Sequence edits in a minibinder against a TIGR02293 family antitoxin

The target, a putative toxin-antitoxin system antitoxin component of the TIGR02293 family from Chitinophagaceae (possibly one domain of it): MRTGNVLAKYEPSFDNDITLLLSAKKGLKPEAVFDFITISQFSANLVEQLLNKTIKTFTKYKEQNTPLDATVSEKLLKLFALYDKGTLVFGNVDEFNKWMALPSFGLGNQVPLELLDTITGIELIAEELTRIAYGDIA

The starting design, a 92-residue minibinder: MSKEIRRAMEELVEEVREEAREKLKKLRESGEEDKDGAEGRIAAKLQSMYVREFREELERLGVDPEERAKLLFEQYERLYKVIMEVLEELKQ

In the starting model, the binder met the target through its second and third helices. The target's Phe105, on a loop running through Leu102, Pro103 and Ser104, lay against binder residues Ala43, Ala44, Gln47, Tyr80, Ile83 and Met84. Binder helix 3 also covered a target helix bearing Glu95, Lys98 and Trp99, while the binder's Arg52 and Arg55 reached the target segment from Ile132 to Gly135.

All structures here were computed, so every effect on binding is a prediction rather than a measurement. Each mutant was built from, and compared with, the best design up to that point, called the parent.

1. E66Q removed the charge from the binder's Glu66, a helix 3 residue hydrogen-bonded to the target's Asn92. Predicted binding was unchanged, and the parent was kept. Gln66 only grazed Asn92, and the binder's Gln47 lost its packing against target Phe105. The hydrogen bond probably contributed little, as is common where water can satisfy the same polar groups.

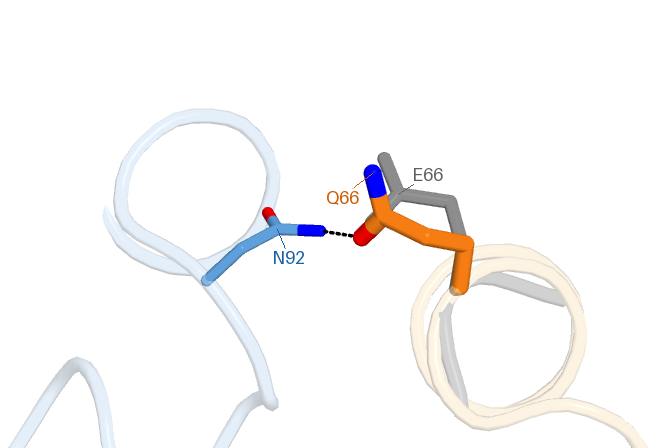
E66Q beside target Asn92, with the old side chain in gray, the new one in orange and the target in blue. In every panel, a dashed line is a polar contact in that particular model; the text follows the consensus of the predictions, so the two can differ.

2. K91S shortened Lys91, near the binder's C-terminus, which had no lasting contact with the target. The mutant matched the parent in silico and was set aside. Ser91 also stayed clear of the target. Binder Glu66 lost its bond to target Asn92 and binder Gln47 its packing against target Phe105, again suggesting that both were dispensable.

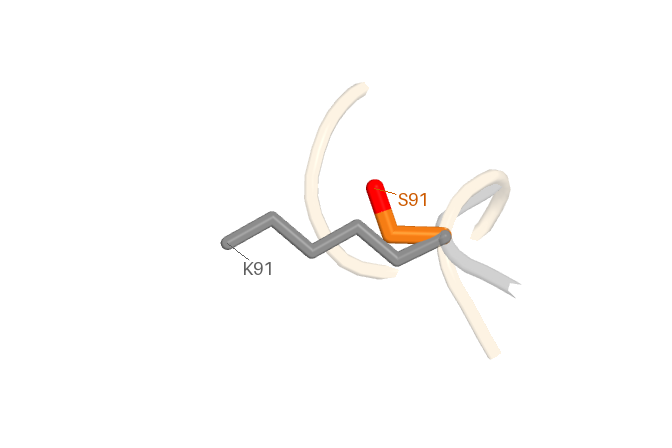
K91S, with no target residue near enough to be drawn.

3. A43L enlarged Ala43 on binder helix 2, which rested against the target's Phe105. Predicted binding was reduced, so alanine stayed. Leu43 still met Phe105, and the bond from binder Glu66 to target Asn92 disappeared, but that loss had been harmless before. The contacts do not settle the cause, though leucine may have crowded the aromatic ring.

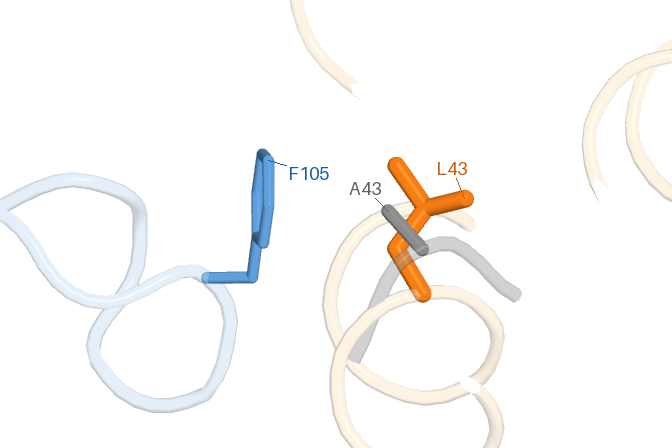
A43L beside target Phe105.

4. G37A added a methyl group to Gly37, early in binder helix 2 and without consistent target contact. The mutant outperformed the parent in silico by a wide margin and became the new parent. Ala37 did not engage the target either, so contacts do not explain the gain. Alanine favors a helical backbone far more than glycine does, and it may have steadied the helix that presents the binder's Ala43, Ala44 and Gln47.

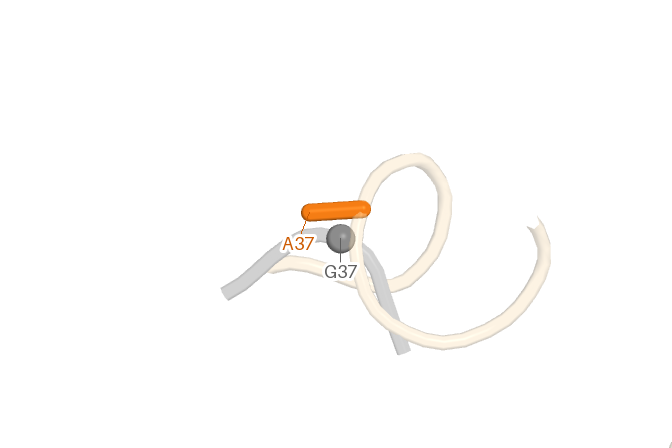
G37A, with no target residue within drawing distance.

5. F73V put a small, branched side chain in place of Phe73 on binder helix 3, whose ring touched the target's Glu95, Lys98, Trp99 and Leu102. The modelled interface improved, and the edit was carried forward with G37A. Val73 gave up Leu102, kept the others and reached target Phe90. The binder's Lys70 now met target Glu95, its Leu72 met target Phe90, and its Gln47 hydrogen-bonded to the backbone of target Phe105. In exchange, binder Ala69 left target Gly91, and binder Tyr76 lost its hydrogen bond to target Trp99. The smaller residue probably let helix 3 settle more snugly, bringing its neighbors into play.

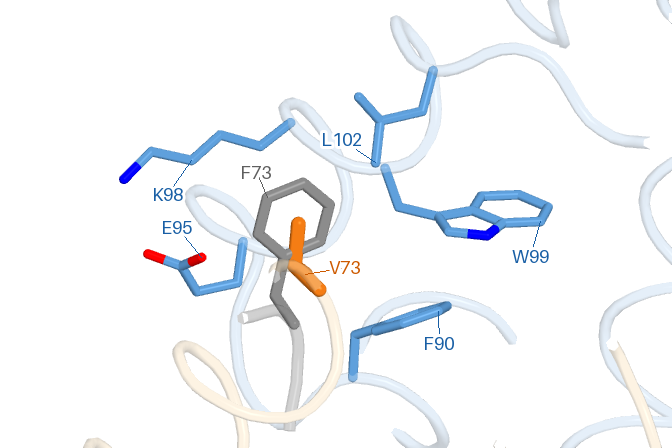
F73V among target Phe90, Glu95, Lys98, Trp99 and Leu102.

6. Y76F removed the hydroxyl from the binder's Tyr76, a helix 3 residue that lay against target Trp99, Ser104 and Ile132 and hydrogen-bonded to Ser104 and Glu128. Predicted binding held level, and tyrosine was retained. Phe76 preserved the packing without the hydrogen bonds, while binder Tyr80 shifted its packing from target Asn109 to Ser104. The ring therefore seemed to matter more than the hydroxyl.

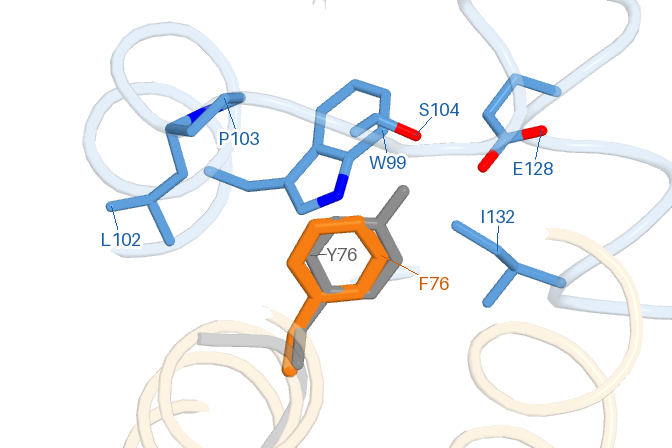
Y76F with target residues including Trp99, Ser104, Glu128 and Ile132.

7. S48A made Ser48 on binder helix 2 nonpolar, where it had brushed the target's Glu128, Arg131 and Ile132. The modelled interface was neither better nor worse, and the parent stood. Ala48 rested against Arg131, and binder Tyr80 made the same shift toward target Ser104. Either small side chain apparently fitted here.

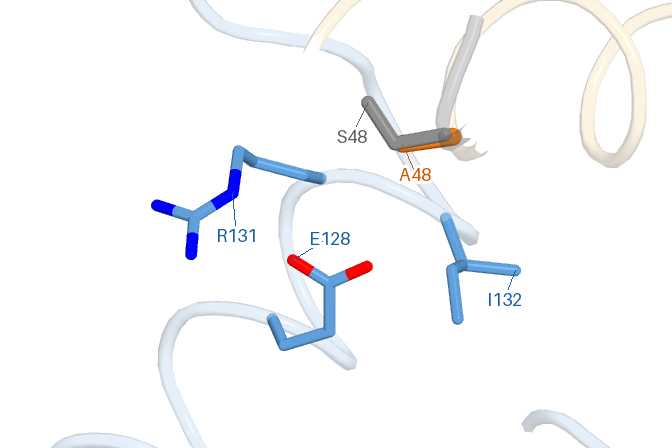
S48A facing target Glu128, Arg131 and Ile132.

8. L72V/Y76D changed binder helix 3 at Leu72, which touched target Phe90, and at Tyr76, which lay against target Trp99, Ser104 and Ile132. Predicted binding was greatly reduced, and both edits were dropped. The mutant could not be placed reliably on the target, so its contacts were unknown. Exchanging a ring for a carboxylate beside hydrophobic residues and the target's acidic Glu128 was plausibly costly, but the shorter Val72 may also have contributed.

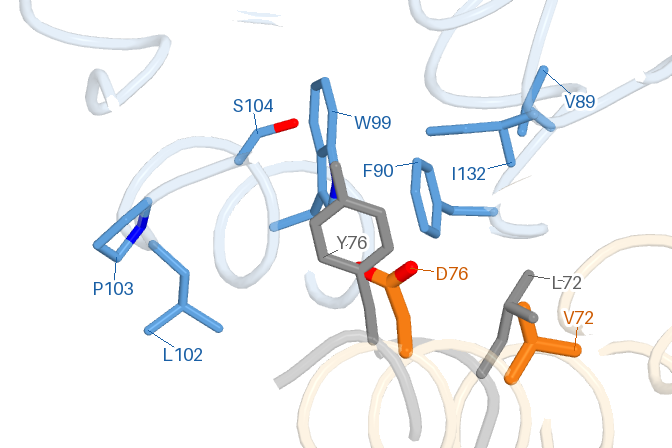
L72V/Y76D with target residues including Phe90, Trp99, Ser104 and Ile132.

9. G40Y/Q47E altered binder helix 2 at Gly40, which skimmed target Phe105, and at Gln47, which lay against that residue and bonded to its backbone. This mutant underperformed in silico and was not kept. Tyr40 met target Phe105 and Asn109, and Glu47 hydrogen-bonded to target Ser104 and the backbone of Phe105 and Gly106. However, Glu47 also sat near the target's Glu128, and binder Arg52 lost contact with target Ile132 and Ala133. Repulsion between the glutamates may have outweighed the added contacts, although the effect of the bulky tyrosine could not be separated out.

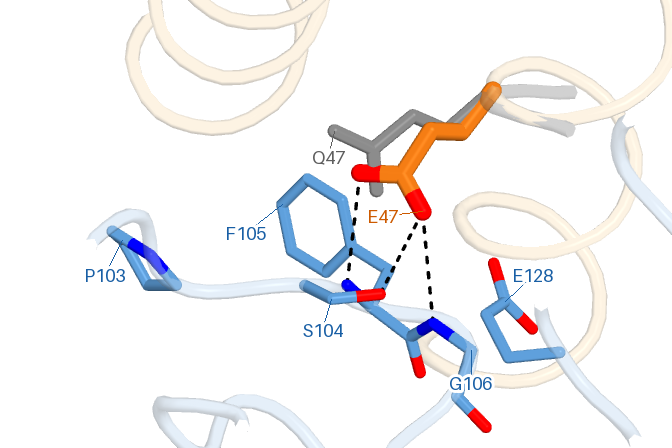
Q47E beside target Pro103, Ser104, Phe105, Gly106 and Glu128.

10. A43G/V73I stripped the methyl from binder Ala43, which touched target Phe105, and lengthened binder Val73, which touched target Phe90, Glu95, Lys98 and Trp99. The modelled interface deteriorated sharply, leaving the parent in place. Gly43 scarcely reached Phe105, and Ile73 lost Trp99. Binder Ala69 replaced Leu72 against target Phe90, and binder Tyr80 again shifted toward target Ser104. Glycine may have loosened helix 2, isoleucine may have unseated helix 3, or both.

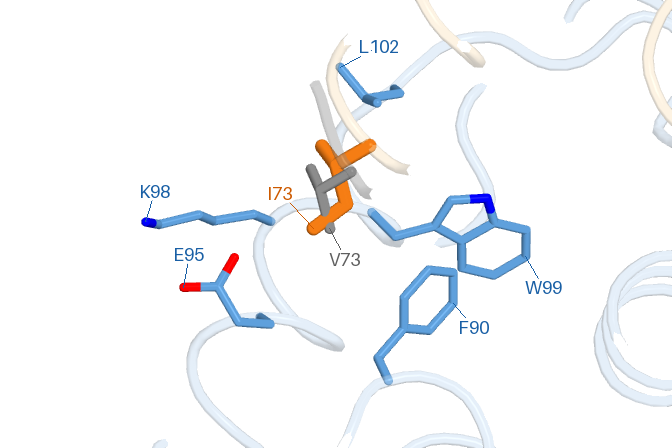
V73I among target Phe90, Glu95, Lys98, Trp99 and Leu102.

11. D36E lengthened Asp36 on binder helix 2, which had no regular contact with the target. There was no appreciable change in predicted binding, and the edit was left behind. Glu36 found no target partner either, as might be expected of a conservative swap outside the interface.

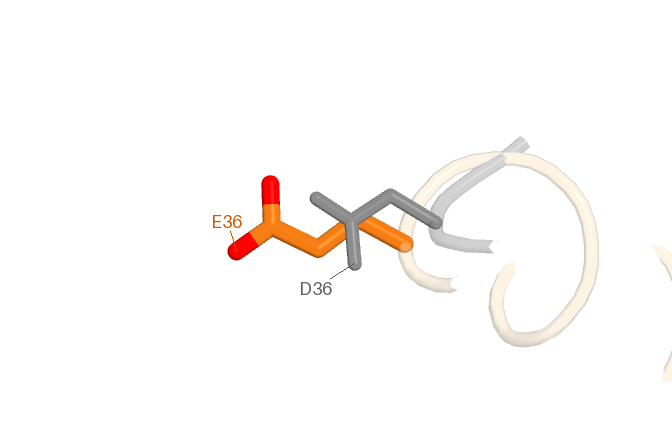
D36E, with no target residue close enough to show.

12. Q47L/E77R replaced the binder's Gln47, bonded to the backbone of target Phe105, and reversed the charge of its Glu77, which leaned on target Leu102 from helix 3. The mutant underperformed severely in silico and was discarded. No dependable bound arrangement emerged. Leucine's side chain cannot make glutamine's hydrogen bond, and arginine might have been repelled by the target's nearby Lys98, but neither explanation was tested alone.

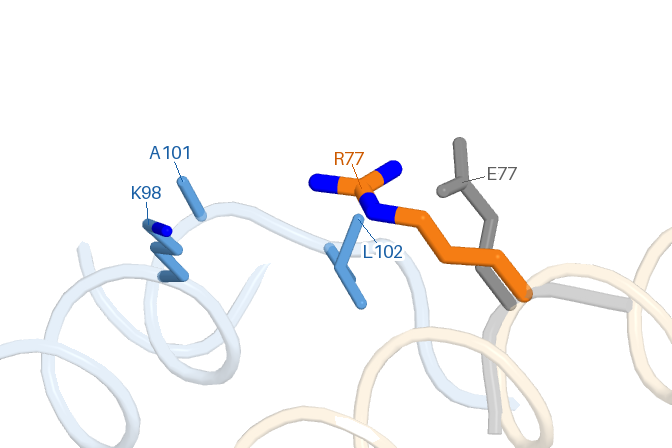
E77R near target Lys98, Ala101 and Leu102, with the mutant superimposed on the parent's pose.

13. L87V shortened Leu87, late in binder helix 3, which touched target Phe105 in the parent. The two designs performed about equally in silico, so leucine remained. Val87 no longer held contact with the target, and binder Tyr80 traded target Asn109 for Ser104 as a packing partner. With other binder residues surrounding Phe105, this outer contact was probably expendable.

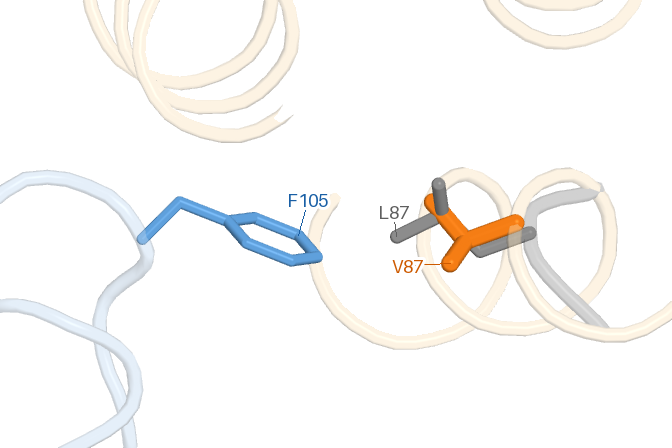
L87V near target Phe105.

14. A44G/E66D trimmed the binder's Ala44, which sat against target Phe105, and its Glu66, by then only lightly touching target Asn92. Predicted binding was improved, and this mutant became the parent. Gly44 made only glancing contact with target Phe105 and Gly106, as did Asp66 with Asn92. Binder Gln47 stopped packing against Phe105 but kept its bond to the backbone. No added contact clearly explained the gain. Glycine might have given the target loop more room, but neither edit could be credited alone.

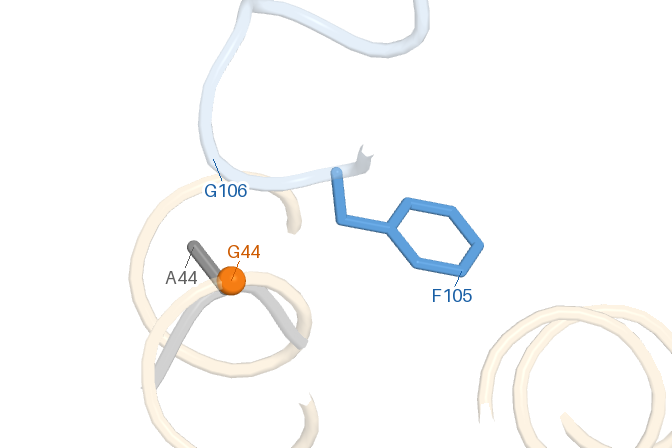
A44G beside target Phe105 and Gly106.

15. S48N placed a larger, amide side chain at the binder's Ser48, which lay just within reach of target Glu128, Arg131 and Ile132. The modelled interface deteriorated, and serine was kept. Asn48 hydrogen-bonded to Glu128 and touched Ile132, but binder Gln47 lost its bond to the backbone of target Phe105. Binder Arg55 switched its backbone partner from target Val89 to Ala133, and binder Tyr76 gained a bond to target Trp99 while losing packing against Ser104. Since alanine had been tolerated, the extra bulk probably disturbed the surrounding fit.

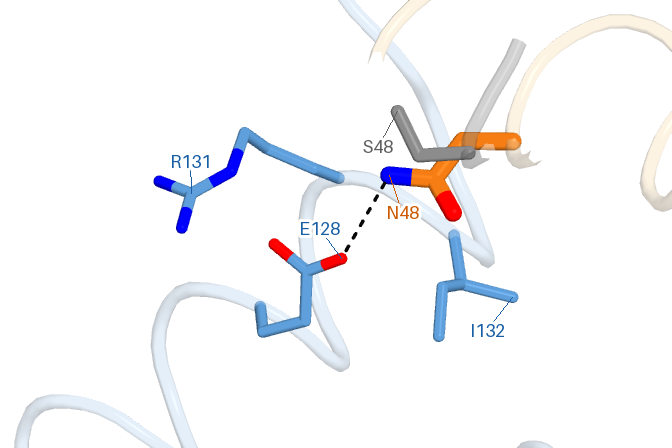
S48N facing target Glu128, Arg131 and Ile132.

16. L87M exchanged the binder's Leu87, in contact with target Phe105, for a flexible, unbranched side chain. Predicted binding was unchanged, and the parent was retained. Met87 kept the contact. Together with the valine result, this suggested a position tolerant of different hydrophobic shapes.

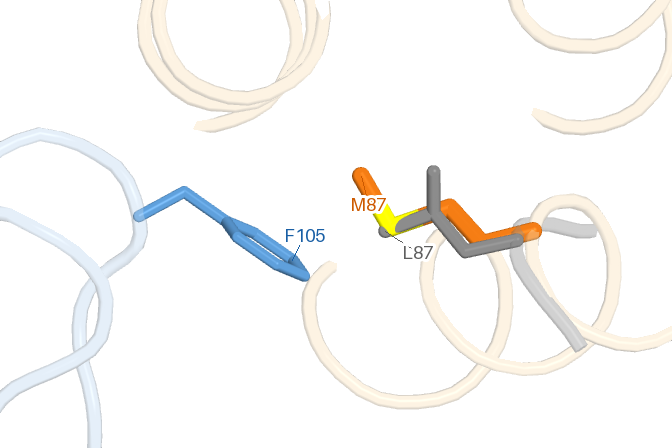
L87M near target Phe105.

The best design carried G37A/A44G/E66D/F73V. It far outperformed the starting design in silico, and its interface was modelled with confidence.

Its sequence: MSKEIRRAMEELVEEVREEAREKLKKLRESGEEDKDAAEGRIAGKLQSMYVREFREELERLGVDPDERAKLLVEQYERLYKVIMEVLEELKQ

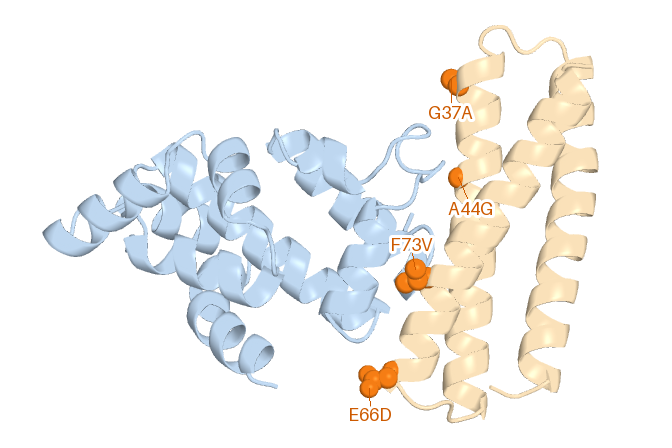
The whole final complex, with the target in pale blue, the binder in pale orange and the side chains that differ from the start as orange spheres.

Against this target, the predictions favored a binder that cradled target Phe105 with Ala43, Tyr80, Ile83 and Met84, with more freedom at binder position 87. Along helix 3 they favored Leu72 and a compact Val73 against the target's Phe90 and Trp99 patch, and an aromatic ring at position 76 against target Trp99 and Ile132, with or without a hydroxyl. On helix 2 they favored alanine over glycine at position 37, small residues at 43, 44 and 48, and a neutral Gln47 bonded to the target loop's backbone, although Gly44 was tested only alongside Asp66. The binder's Arg52 and Arg55, never edited, contacted the target's C-terminal segment and Val89 backbone.

The predictions argued against leucine at binder position 43 and asparagine at 48. Paired edits gave less certain warnings against acidic residues at 47 or 76 near target Glu128, and against binder Tyr40, Gly43, Leu47, Val72, Ile73 and Arg77. Overall, they favored a close, uncrowded fit over added bulk or extra hydrogen bonds.